# Minibinder variants against a Bacillota AP2 domain-containing protein

The binder covered an arginine-rich surface of an AP2 domain-containing protein from Bacillota, where helices, strands and loops lie beside a hydrophobic patch of methionine and isoleucine. All structures and binding outcomes here were computed, and none was measured in an experiment.

Target sequence: MGKPIDLTGNRFGRLTVIQATSKRSSQGDVYWECVCDCGKSVVVNGKSLRSSGQRSCGCLQREWADSQHNRRTHDGSKERLFRVWRGMIDRCYYPSHNRYQDYGGRGIYICPEWRHDYAAFRKWAMSNGYDENAPRGTCTIDRINVDGPYSPENCRWVTMKIQAINKRKKVC

Starting 84-residue binder: SPEAKEIRRLIRIFKKAAKKYFKKYANKDGKLDNDLMTEFLLALAKKQGLQYDPEQLGDAVDDGTDTGHYTIDEAEELITLLLN

Predicted starting complex, target first:
Amino acid sequence: MGKPIDLTGNRFGRLTVIQATSKRSSQGDVYWECVCDCGKSVVVNGKSLRSSGQRSCGCLQREWADSQHNRRTHDGSKERLFRVWRGMIDRCYYPSHNRYQDYGGRGIYICPEWRHDYAAFRKWAMSNGYDENAPRGTCTIDRINVDGPYSPENCRWVTMKIQAINKRKKVC
Amino acid sequence: SPEAKEIRRLIRIFKKAAKKYFKKYANKDGKLDNDLMTEFLLALAKKQGLQYDPEQLGDAVDDGTDTGHYTIDEAEELITLLLN
């Protein structure tokens, strides 16, 4: 068992680390008391925090589940673009998402202005080529540098096609 | 043209495969969630030797419905849009 890295005061998604606890995993990992932005406290394995395995007390997962069940009735959720925004959040910050390994697991993140503010994202999208009237599935967000984040400098709207994806991928 | 004939052939293959996939994996309401829809398209595009961007395919599937699920009709519509 190596010396624990002091995570006190660090932030991981919605979690702020308060202090180490006496709890250890069977492998010797330190558990940390954290406070989530929603106000709840949780005790989290430091390995999970460092590996991007846990980013909230569970509230992100509950919000994702709620958005799947109530999309048409959620304030702002009627917009097609709101689903794009939630999709980026889900794949960047929710380890249980099936595509997390390709996004958040690779360190892909969303710039703070968009992450916390749908209206800011919407303003950018509407001014930068998003076509809300495009046939569904045919106007999707694309990161210009595939290793870079979701940000105004690194994103564009494209049309994806099977078979000739590179030949038919066009900015909207 | 030869390209148009091949596209129509692929659309028929994908739609026929989608009907079979829905019979096996759709929920009790006859709907397939986005994750399963993405897996289906990735697997079939790979089997057919087609070129595709896996990230963009997942994003197109997510944009293809308001509900996070597909009916068979919605799936066939997306197939047509992606191949055509």

In the starting model, the binder's acidic helix 3 and following loop faced the arginines, while binder L50, L57, L82 and L83 gathered around target I162. Each design mutated the template, meaning the best binder up to that point.

## 1. L10->N

Binder L10, in helix 1, grazed target Q163. Against the target, the L10->N form was predicted to perform on a par with the template, which was kept. The asparagine made no lasting contact, suggesting that this position contributed little.

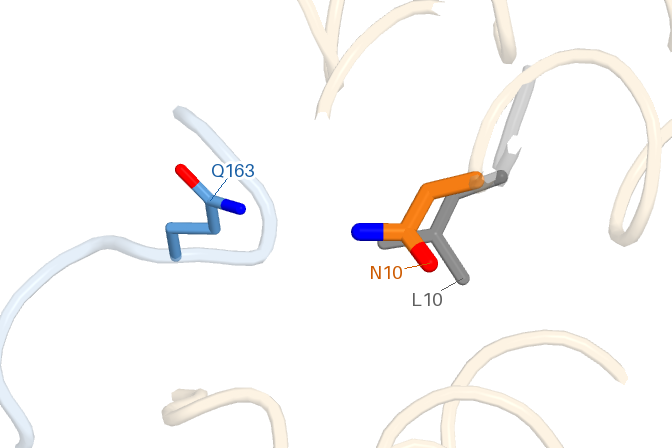
L10->N near target Q163, with the old side chain gray, the new one orange and target residues blue. These views use one predicted model apiece and draw its polar contacts as dashes; only those that persist from model to model count as bonds in the text.

## 2. E55->W

Binder E55, in helix 3, lay against target Y103 and formed a salt bridge with target R143. The E55->W mutation compromised predicted affinity and was dropped. The variant could not be placed reliably, but a bulky, neutral ring probably made a poor substitute for a carboxylate beside arginine.

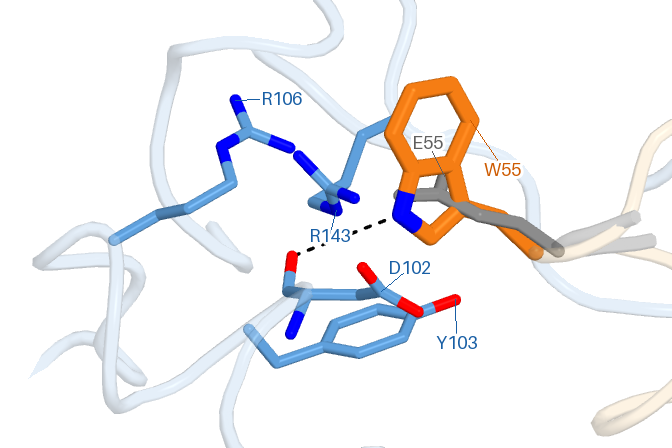
E55->W with target D102, Y103, R106 and R143.

## 3. A60->G

Binder A60, in helix 3, rested on target G137. With A60->G, modelled binding improved, and this design became the template.

The glycine only brushed target G137, T140 and M160. The backbones of binder G64 and H69 gained hydrogen bonds to target R83 and R136 respectively, although binder Q56 lost its bond to target T140. Removing the methyl group may have let the adjoining loop settle against the target.

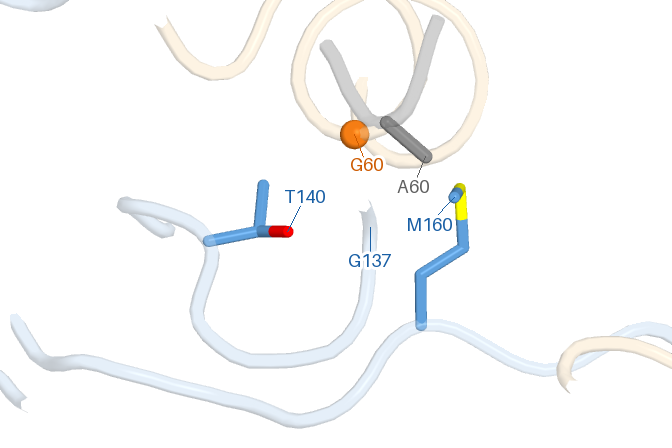
A60->G with target G137, T140 and M160.

## 4. L50->I + E74->L

Binder loop residue L50 sat against target I162 and A164, while E74, in binder helix 4, paired with target R136. Computed affinity after L50->I + E74->L stood far below that of the template, and neither mutation was kept.

No dependable pose emerged. Leucine could not preserve the salt bridge, and isoleucine's branching may have fitted the hydrophobic patch poorly, but the two effects were not separated.

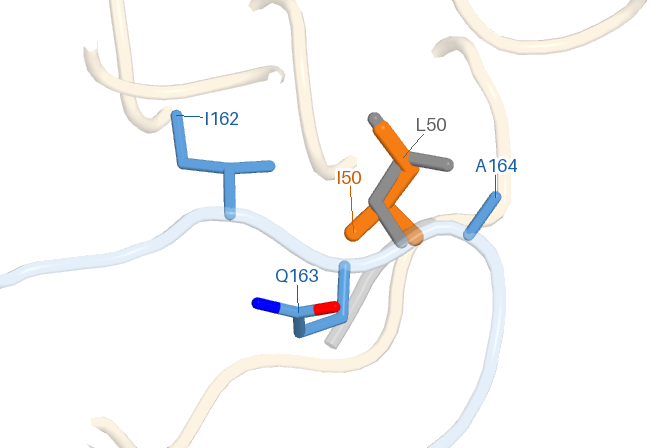
L50->I with target I162, Q163 and A164, the variant overlaid on the template's pose.

## 5. D66->T

Binder loop residue D66 hydrogen-bonded to target R83 through its backbone. Applied to this binder, D66->T was predicted to be neutral for binding, so the template stayed. Threonine kept the same bond, which probably explained the tolerance, since a backbone contact need not depend on the side chain.

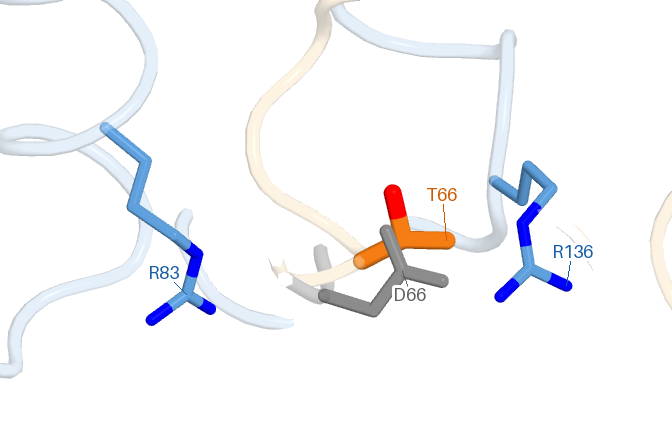
D66->T with target R83 and R136.

## 6. G64->A

Binder G64, in the same loop, also bonded to target R83 through its backbone. The G64->A form performed far worse than the template in the predictions and was set aside.

Its placement was too uncertain to assign contacts. Glycine permits tight turns and close approaches, and an added methyl group may have obstructed either.

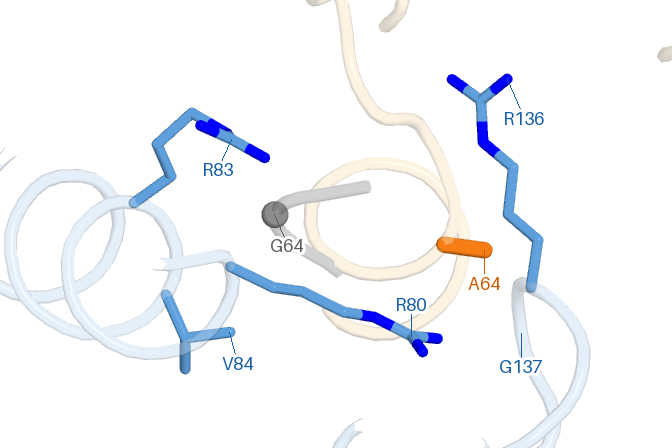
G64->A with target R80, R83, V84, R136 and G137, the variant overlaid on the template's pose.

## 7. Q56->N

Binder Q56, in helix 3, lay against target D142, V158 and M160. The Q56->N mutation spared predicted affinity, leaving the template unchanged. The shorter amide reached only target D142 but hydrogen-bonded to it, perhaps offsetting the lost packing.

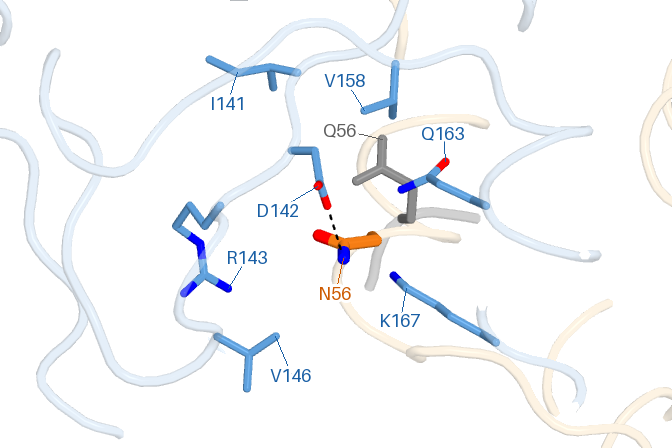
Q56->N with nearby target residues, including D142, R143 and V158.

## 8. K5->R + L81->N

Binder K5, in helix 1, had no persistent target contact. Binder L81, in helix 4, touched target T138 and bonded through its backbone to target K161. With K5->R + L81->N, predicted binding improved, and both mutations entered the template.

Binder R5 remained unengaged, and N81 kept the leucine's contacts. Target R136 gained a salt bridge with binder D63 and a hydrogen bond with binder T65. An amide at position 81 may have suited these polar surroundings, though neither mutation was tested alone.

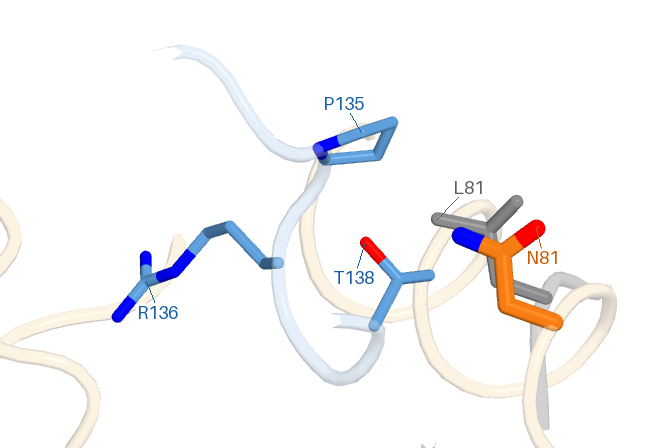
L81->N with target P135, R136 and T138.

## 9. D35->K

Binder D35, in helix 2, hydrogen-bonded to target N98. Modelled affinity after D35->K stood far above that of the template, and the mutation was carried forward.

The lysine bonded to the backbone of target N98 and lay along target N98 and R99. Binder D33 gained a hydrogen bond to target N98, as did the binder G58 backbone to target Y103. Lysine's reach and hydrogen-bond donation probably mattered more than charge matching, given the arginine beside it.

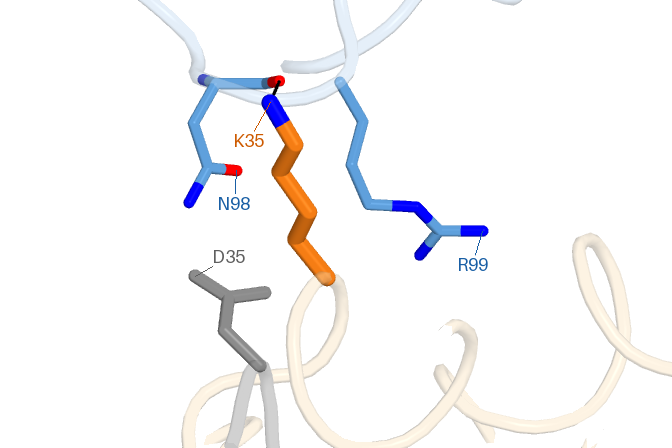
D35->K with target N98 and R99.

## 10. N34->E + D53->Y

Binder N34, in helix 2, skimmed target R99, and binder loop residue D53 sat near the like-charged target D142. Together, N34->E + D53->Y were predicted to be strongly detrimental to binding and were discarded.

Binder E34 found no stable partner. Binder Y53 made a backbone-to-backbone hydrogen bond with target K161 and leaned on target Q163 and K169, while binder K35 lost its bond to target N98. Accommodating the ring may have disturbed the interface, but the glutamate could also have been responsible.

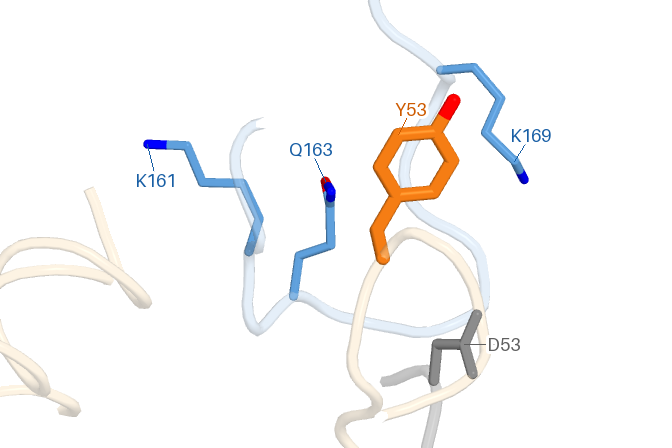
D53->Y with target K161, Q163 and K169, the template overlaid on the new pose.

## 11. D33->K + T65->E

In the binder's loops, D33 hydrogen-bonded to target N98 and T65 rested against target R136. The D33->K + T65->E form was predicted to perform far worse than the template, which was retained.

The binder shifted, neither new side chain held a contact, and binder K35 lost its bond to target N98 and its packing with target R99. Either mutation might have dislodged the binder, as each placed a charge near binder residues of the same sign.

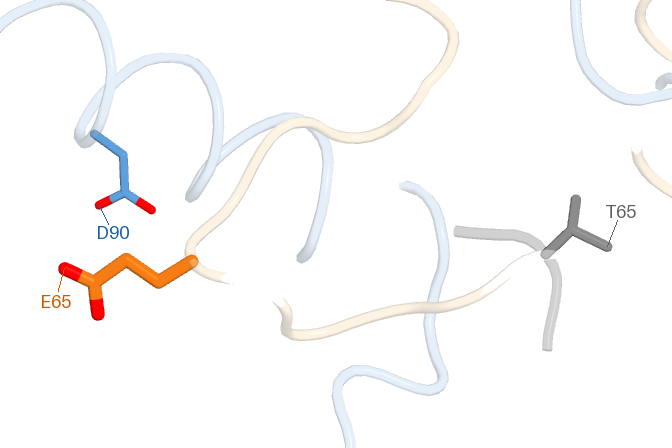
T65->E with target D90, the template overlaid on the new pose.

## 12. N81->S

In the current template, binder N81 in helix 4 bonded to the backbone of target R136 and touched target T138. The N81->S mutation severely compromised computed affinity and was not kept.

Serine made only a backbone hydrogen bond to target K161, and binder D33 and K35 lost their bonds to target N98. It was probably too short to reach target T138, which both leucine and asparagine had contacted.

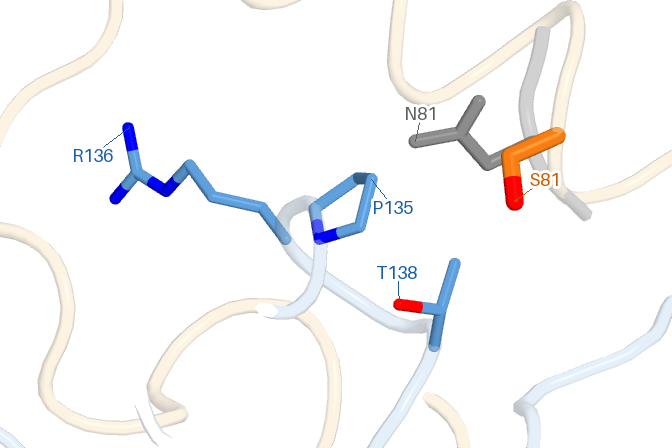
N81->S with target P135, R136 and T138.

## 13. G60->A

Binder G60, in helix 3, lightly touched target T140, I141 and M160. With G60->A, predicted binding weakened, so glycine stayed.

Alanine still brushed target T140 and M160, but binder D33 and K35 lost their bonds to target N98. The local contacts did not explain the decline, although it agreed with design 3 and suggested limited room here.

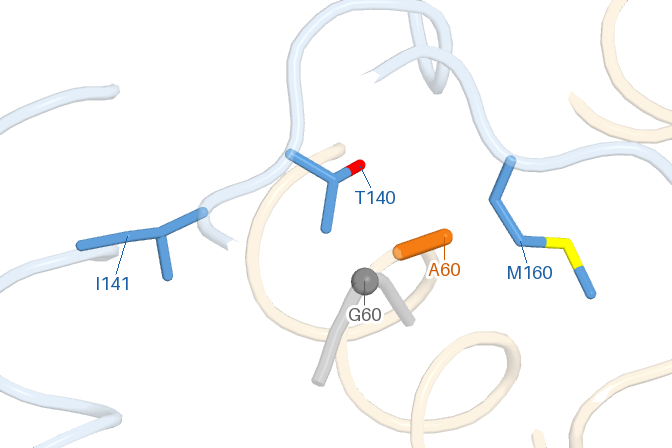
G60->A with target T140, I141 and M160.

## 14. D59->N + Y70->F

Binder D59, in helix 3, formed a salt bridge with target R143 and hydrogen bonds with its backbone and with target Y103 and Y150, despite lying near target D142. Binder loop residue Y70 leaned on target R136. Expected affinity after D59->N + Y70->F stood far below that of the template, and both were dropped.

Binder F70 still met target R136, whereas binder N59 instead bonded to target R99 and touched target T140. Loss of the carboxylate's network seemed the likelier cause, though it was not isolated.

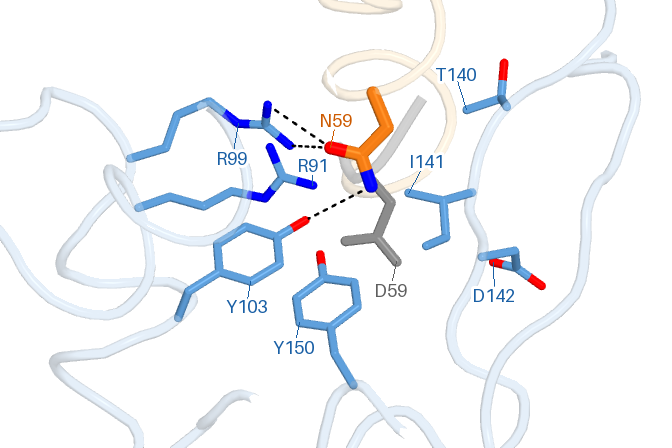
D59->N with nearby target residues, including R99, Y103, T140 and Y150.

## 15. E3->R + K35->L

Binder E3, in helix 1, grazed target I165. Binder K35, in helix 2, lay along target N98 and R99 and bonded to the former's backbone. The pair E3->R + K35->L was predicted to be highly detrimental to binding and was not adopted.

The pose moved, binder R3 had no regular partner, and binder L35 scarcely reached target N98. Unlike aspartate and lysine, leucine has no side-chain hydrogen bond to offer, which may explain the loss, although E3->R could have contributed.

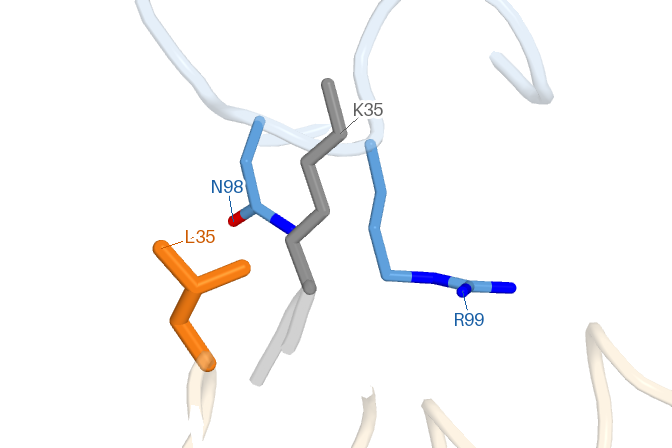
K35->L with target N98 and R99.

## The best design and what the target favored

Design 9 was the best overall, carrying K5->R + D35->K + A60->G + L81->N. It was predicted to bind far better than the start, with a confidently modelled interface.

Final sequence: SPEAREIRRLIRIFKKAAKKYFKKYANKDGKLDNKLMTEFLLALAKKQGLQYDPEQLGDGVDDGTDTGHYTIDEAEELITNLLN

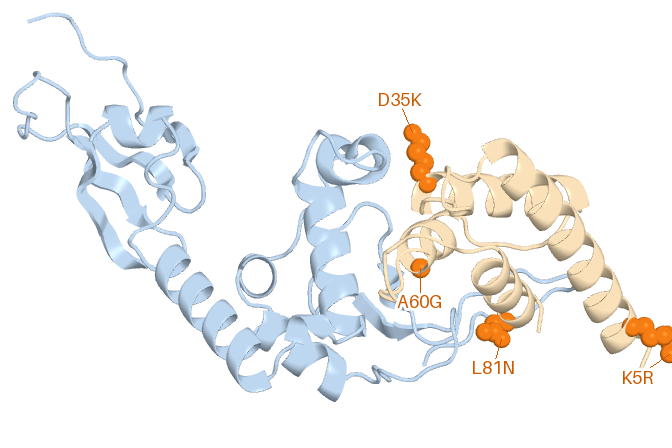
The final complex, with the target pale blue, the binder pale orange and side chains that differ from the start as orange spheres.

The predictions favored a binder that met the target's arginines with acids, notably E55 and D59 at target R143, D62 at target R91, and D63 and E74 at target R136. Binder L50, L57, L82 and L83 supplied hydrophobic cover around target I162. Of these positions, only 55 was mutated alone, so the others rested on paired mutations or modelled contacts.

Single mutations favored lysine at binder position 35, glycine at 60 and 64, and asparagine over serine at 81, while positions 10, 56 and 66 tolerated the polar replacements tried. The predictions argued against enlarging either glycine, shortening residue 81 or placing a bulky ring at 55. Less directly, they also argued against neutralizing the salt-bridging acids or disturbing the hydrogen bonds from binder D33 and K35 to target N98.